Designing a minibinder against a Flavobacteriaceae peptidase A2 domain-containing protein

The target is a peptidase A2 domain-containing protein from Flavobacteriaceae.

Target sequence: MENKYNLGITYKGKIIPNGIPYLKVKIEGIKIPKELKFYENGIDAILDTGAVNSHFAPSFAKLIGVKPIRKEFGNYIVSGGVSENNVYNVDFNINGINNNFKEEFKELPYEFIFPIIFGNEFLIKCKSLNIDFTNKVYTLEL

Starting binder sequence: SDDEKAKEEFFADLDIKKKAIFKVLSRDQQKQMLESSLRLWQAKGPRFKDMIRFLKGNLKEFE

Modelled complex:
Amino acid sequence: MENKYNLGITYKGKIIPNGIPYLKVKIEGIKIPKELKFYENGIDAILDTGAVNSHFAPSFAKLIGVKPIRKEFGNYIVSGGVSENNVYNVDFNINGINNNFKEEFKELPYEFIFPIIFGNEFLIKCKSLNIDFTNKVYTLEL
Amino acid sequence: SDDEKAKEEFFADLDIKKKAIFKVLSRDQQKQMLESSLRLWQAKGPRFKDMIRFLKGNLKEFE
Repeated sequence: MENKYNLGITYKGKIIPNGIPYLKVKIEGIKIPKELKFYENGIDAILDTGAVNSHFAPSFAKLIGVKPIRKEFGNYIVSGGVSENNVYNVDFNINGINNNFKEEFKELPYEFIFPIIFGNEFLIKCKSLNIDFTNKVYTLEL
Repeated sequence: SDDEKAKEEFFADLDIKKKAIFKVLSRDQQKQMLESSLRLWQAKGPRFKDMIRFLKGNLKEFE
């Protein structure tokens, strides 16, 4: 049996050009550095159907001071090999969704311009994802 | 058009955030972030032409 969120919530969000769903996230129990004050209103994240795991950019994890719970090996096409990467378990909220989430995030072996990627580990707990490319919006059923 | 304005606003905001993130990265880390991001978006496909253009444009500042 898959674990489902099963919240009865319909969330409508915006896609970034050209077609990746976009979210704002607030992580519990962290300090946002002064230099990144704009993240106090939500940390940028993308929903990526091509990713197995959910991820943090490495510099992001260091800057906000989350402690890893373990390390895991992974294969990454962009880096061309096997790497050992920190895994984090954090409580968070998604702006516009009334729910307290707790999920694992695996550090990317490379820097990335978006701090957070939600992968299929997150998406399979949702009921559906519908992307409307014409209207530049998506609908996430949880 | 409204679509072009929304796109321009997104990338203007992204540029502001990138500049702020760069202040806490070394120059090598800044270049690596842009290069890794470019490779990821290129691998996702040619439909992401605007993000690819943004990243390529920023990489020109590194030589």

Every structure and effect described here is a computed prediction rather than a measurement.

Should the binder carry M33→F and K44→Q, as it does in the first round, its predicted affinity falls sharply. In the binder's second helix, phenylalanine covers the same target loop residues as methionine, E111, F112 and I113. Glutamine, further along that helix, gives up the lysine's salt bridge to target D48 and its packing against target I20. Either edit could be responsible.

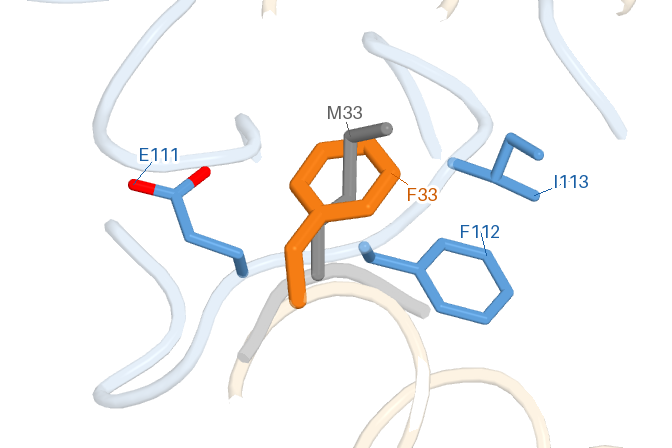
M33→F beside target E111, F112 and I113, with the old side chain gray, the new one orange and target residues blue. Only one of the repeated predictions is pictured each time, with dashes for its possible hydrogen bonds; the discussion ignores those that don't recur across predictions.

F10→L, in the first helix, appears to impair modelled binding. The phenylalanine lies across target I16, P17 and F114, while leucine keeps I16 and P17 but no longer reaches F114. This hydrophobic patch probably needs the breadth of the ring.

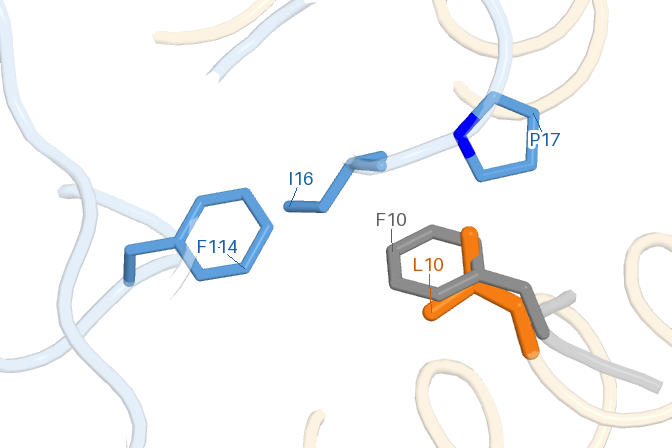
F10→L with target I16, P17 and F114.

If you make I21→L and D50→N together, predicted binding goes down steeply. Binder I21, in the first helix, only grazes target L36, Y39 and I113, and leucine brushes L63 instead. Binder D50, in the third helix, skims target P17 and N18, while asparagine finds no lasting partner. Binder L14 also comes off target F114, but such small changes do not readily explain so large a loss.

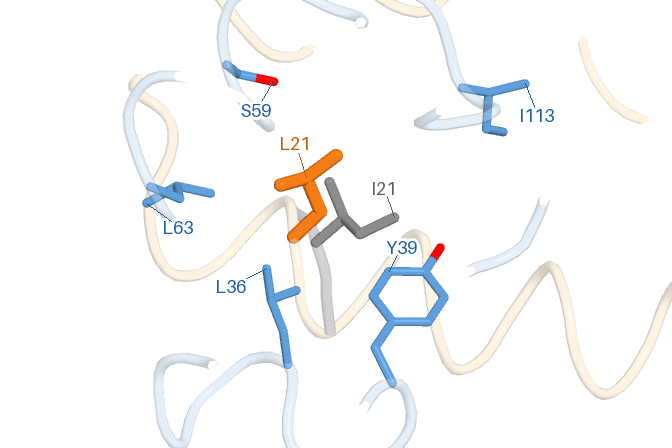
I21→L among target L36, Y39, L63 and I113.

When D50→E is modelled, the complex is essentially unaffected. The longer acid forms a hydrogen bond to target N18, as does the backbone of binder R47. Perhaps these bonds merely replace ones made with water. The starting sequence remains the best design so far.

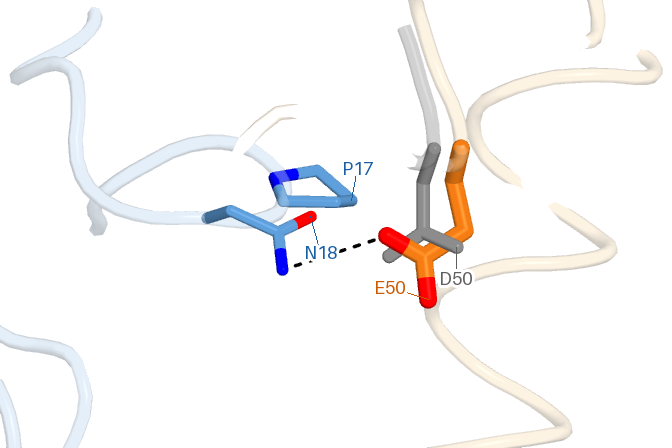
D50→E next to target P17 and N18.

D3→Y is expected to improve binding, and it is carried forward. Near the start of the first helix, the aspartate rests against target K136. Tyrosine keeps that contact, extends to target P17 and hydrogen bonds to the backbone of N18. Aromatic rings sit well against proline, so the gain plausibly comes from covering more of this loop.

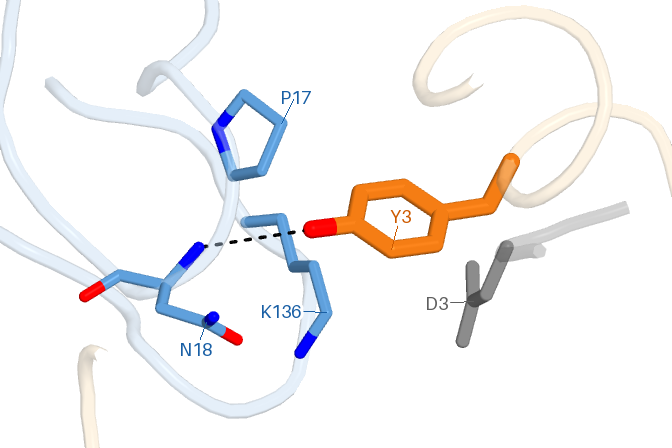
D3→Y with target P17, N18 and K136.

Should this new design carry S36→A, its predicted affinity falls. Both side chains lean from the second helix onto target Y110, but only serine can make the hydrogen bond to the backbone of target E111 that appeared in the previous round. Losing the hydroxyl is the likely cost, and the serine stays.

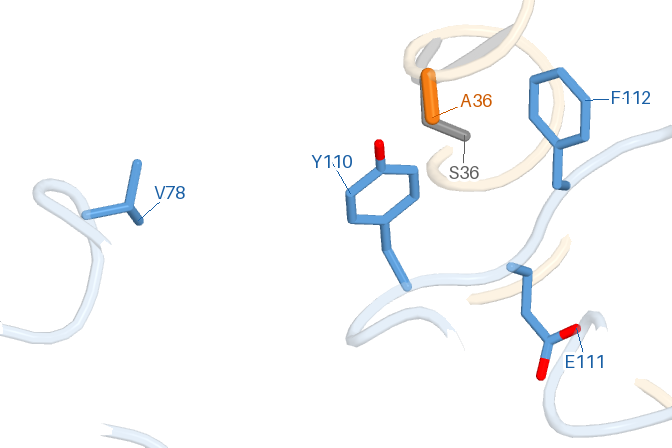
S36→A near target Y110, E111 and F112.

L40→Y appears to strengthen modelled binding, and it joins the best design so far. From the second helix, leucine meets only target F112. Tyrosine also reaches target I46, V78 and I117, and hydrogen bonds to D48. The site seems suited to a large ring with a polar tip, which can fill hydrophobic space while satisfying the acid beside it. The gain comes even though binder S36 loses its bond to target E111, so that bond is not indispensable.

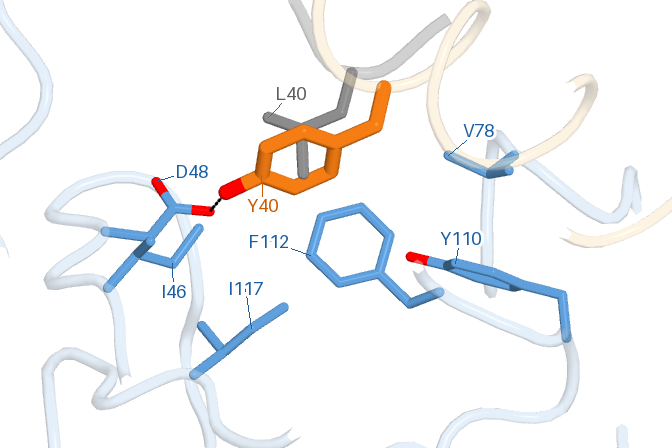
L40→Y among target I46, D48, V78, F112 and I117.

If you make S37→T, predicted binding stays about where it is, and the edit is not kept. In the middle of the second helix, either residue sits against target F112 and I113 and hydrogen bonds to the I113 backbone. Threonine preserves the hydroxyl, and its extra methyl group finds no new partner.

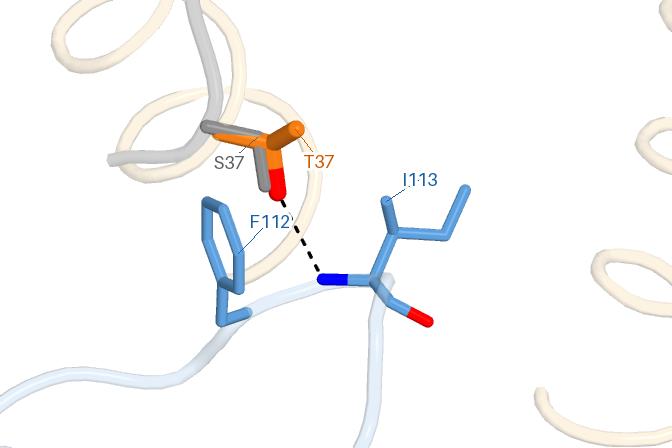
S37→T against target F112 and I113.

When R39→V is modelled, the complex is about as stable as before. The arginine, on the second helix, hydrogen bonds to the backbone of target V78, whereas valine makes a nonpolar contact with the same residue. Either the exchange is even or this position contributes little. Arginine is retained.

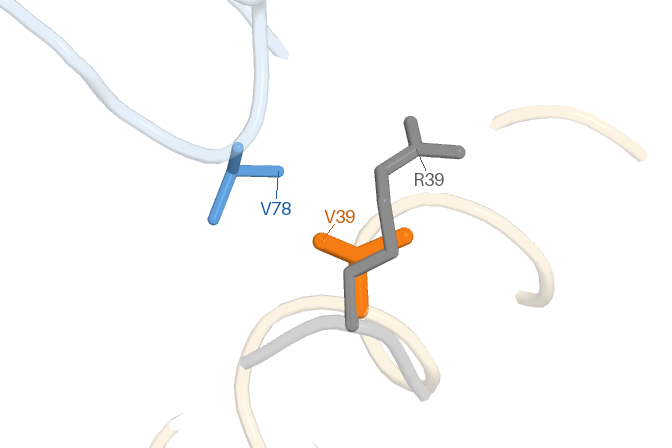
R39→V beside target V78.

L14→Q is expected to weaken binding. The leucine projects from the first helix onto target I113 and F114, and glutamine holds on to F114 alone. A polar amide is probably a poor match for these greasy side chains, which cannot replace the hydrogen bonds it would make with water.

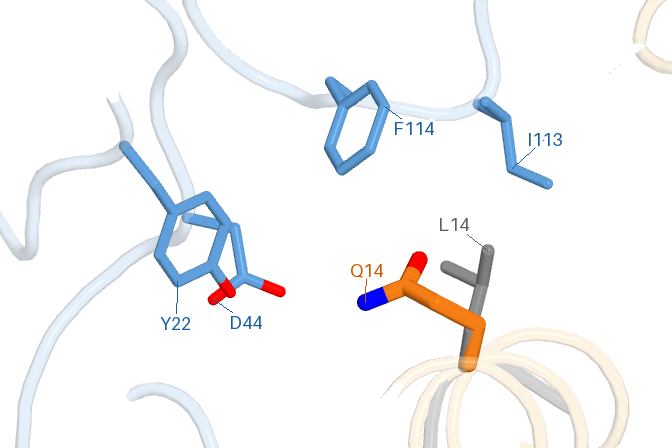
L14→Q with target Y22, D44, I113 and F114.

Should the binder carry Q32→N and W41→F, both in the second helix, its predicted affinity rises, and the pair is carried forward. The glutamine hardly meets target E111, while the shorter asparagine settles against it and hydrogen bonds to its backbone. The tryptophan lies among target I20, I46, F112, I113 and F114. Phenylalanine stays in this hydrophobic pocket, leaving I46 and I113 and picking up I16. The new bond, an easier fit for the smaller ring, or both could account for the gain.

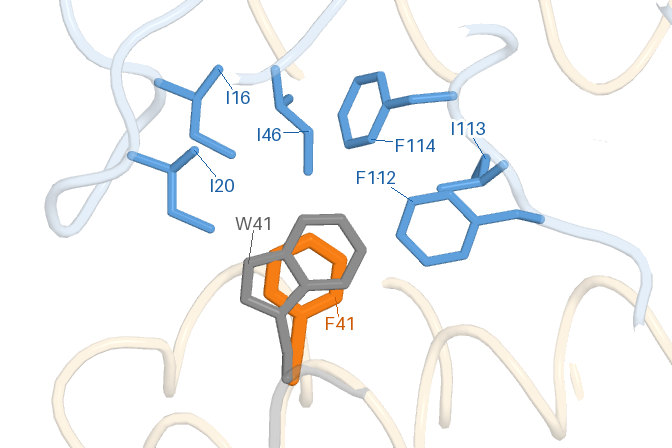
W41→F among target I16, I20, I46, F112, I113 and F114.

The combination of N32→H and M33→R appears to impair modelled binding. Histidine loses the asparagine's hold on target E111 and finds nothing stable in its place. Arginine keeps the methionine's contacts with target E111, F112 and I113 and adds hydrogen bonds to the backbones of F112 and I113. These may not repay the lost asparagine contact or the cost of placing a charge against hydrophobic residues.

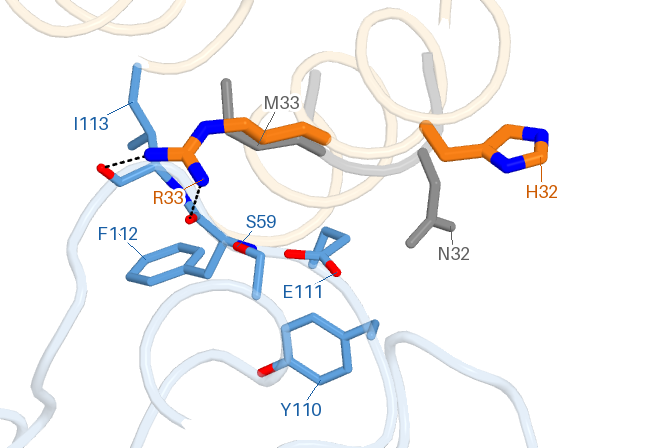
M33→R and N32→H with target Y110, E111, F112 and I113.

If you make M33→K and R47→K, predicted binding goes down. The lysine at 33 keeps the methionine's packing, forms a salt bridge with target E111, and hydrogen bonds to target S59 and the F112 backbone. However, binder N32 loses its bond to E111. In the loop after the second helix, R47 had hydrogen bonded to target N18, which its replacement scarcely reaches. The edits cannot be separated, but added polar contacts clearly do not guarantee a better design.

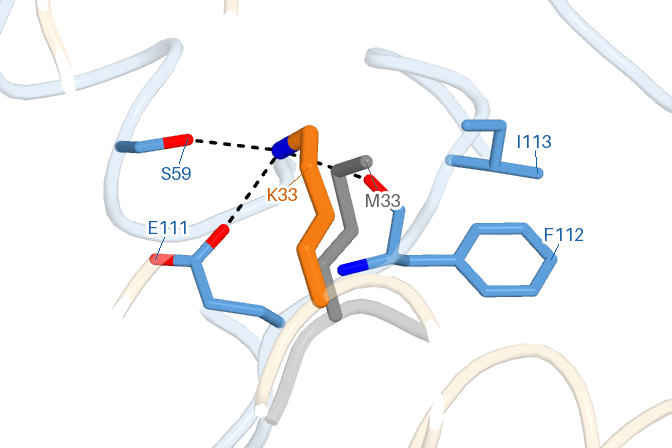
M33→K with target S59, E111, F112 and I113.

When L14→F and D50→G are modelled, the complex is destabilized. In the best design so far, binder L14 touches only target I113, and phenylalanine adds F114. Binder D50 by now hydrogen bonds to target N18, and glycine gives this up. The bonds from binder N32 and R47 to the backbones of target E111 and N18 also disappear. Glycine may loosen the third helix, or the larger ring may shift how the binder sits.

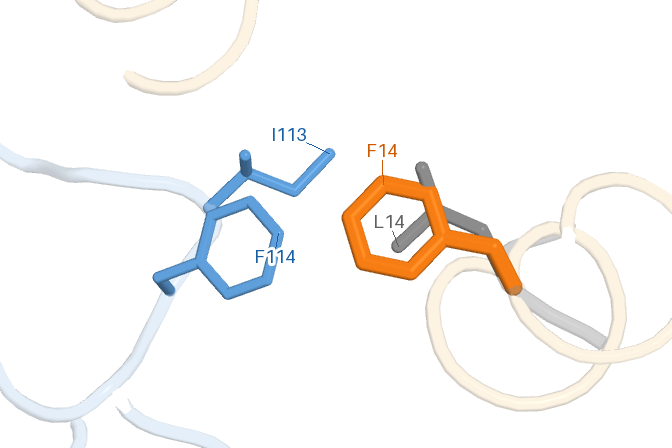
L14→F against target I113 and F114.

D50→E, tried again on this later design, is expected to leave binding much as it is. Here aspartate has the hydrogen bond to target N18, while glutamate only brushes P17 and N18, the reverse of the earlier round. Since neither gaining nor losing the bond makes a clear difference, it is probably worth little. Aspartate stays.

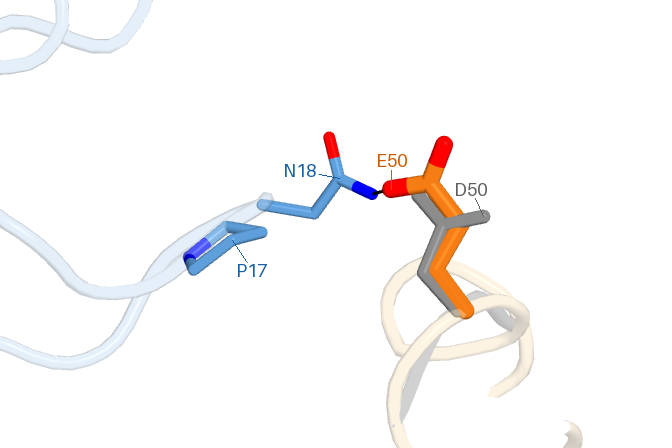
D50→E beside target P17 and N18.

Should the binder carry M33→F and S37→T, its predicted affinity falls. Phenylalanine still lies over target E111, F112 and I113, and threonine keeps the serine's contacts, but binder N32 loses its bond to the E111 backbone. S37→T alone was neutral in an earlier design, so suspicion falls on the phenylalanine, whose rigid ring may follow this loop less well than flexible methionine.

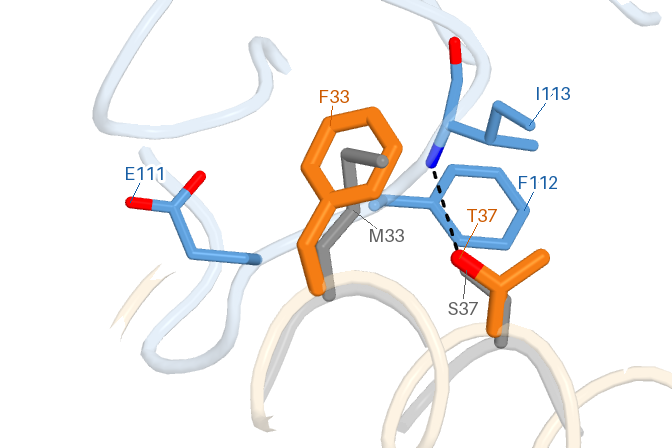
M33→F and S37→T against target E111, F112 and I113.

K44→I appears to have little effect on modelled binding, and it is not kept. The lysine's salt bridge to target D48 disappears, and isoleucine makes only glancing contact with target I20. The bridge therefore seems dispensable here, possibly because binder Y40 now also engages D48. That tyrosine was absent when K44→Q was tried, so this does not settle the cause of the first round's loss.

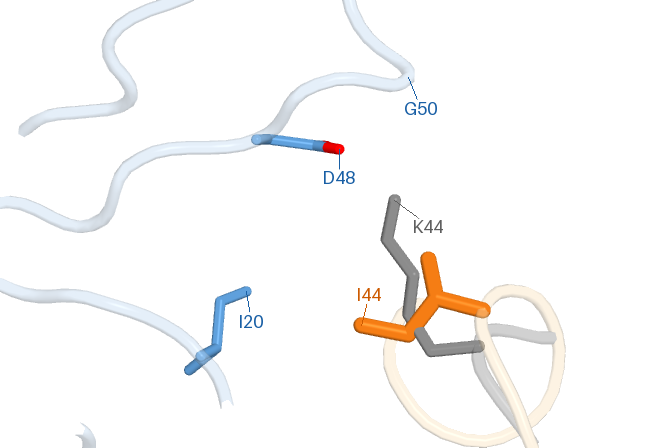
K44→I near target I20, D48 and G50.

The best design overall carries D3→Y, Q32→N, L40→Y and W41→F. It is predicted to bind far better than the starting design, and its interface is modelled with confidence.

Final binder sequence: SDYEKAKEEFFADLDIKKKAIFKVLSRDQQKNMLESSLRYFQAKGPRFKDMIRFLKGNLKEFE

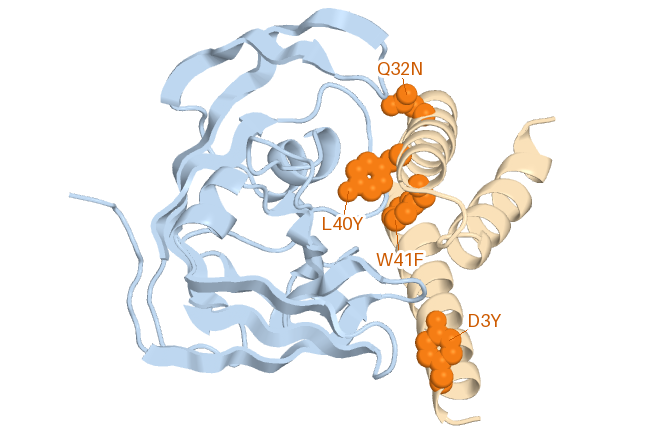
The whole final complex, with the target pale blue, the binder pale orange and the side chains that differ from the start as orange spheres.

Against this target, the predictions favor a binder that covers the hydrophobic surface formed by target I16, P17, I20 and F112 to F114. On the binder's first helix, that means an aromatic ring at 10 and a nonpolar side chain such as leucine at 14. Tyrosine is preferred to aspartate at 3, although only its contact with target K136 persists in the final complex. On the second helix, the clearest preference is for tyrosine at 40, which combines hydrophobic packing with a hydrogen bond to target D48. Asparagine at 32, against the target E111 backbone, and phenylalanine at 41, in the hydrophobic pocket, are favored as a pair. Between them, the predictions support methionine at 33, serine at 36 and a small hydroxyl side chain at 37. Binder K17, A20 and V24 extend the interface over target D44, F38, E35 and L63, but their preferences are untested.

The predictions argue against shrinking binder F10, making L14 polar or removing the S36 hydroxyl. Every design with an aromatic or positively charged residue at 33 fares worse, as do those pairing I21→L with D50→N or L14→F with D50→G, though none of these edits is tested alone. Valine at 39, isoleucine at 44 and glutamate at 50 are tolerated without benefit. Overall, the predictions favor close hydrophobic fit supported by well-placed hydrogen bonds, and give little reason to add a salt bridge for its own sake.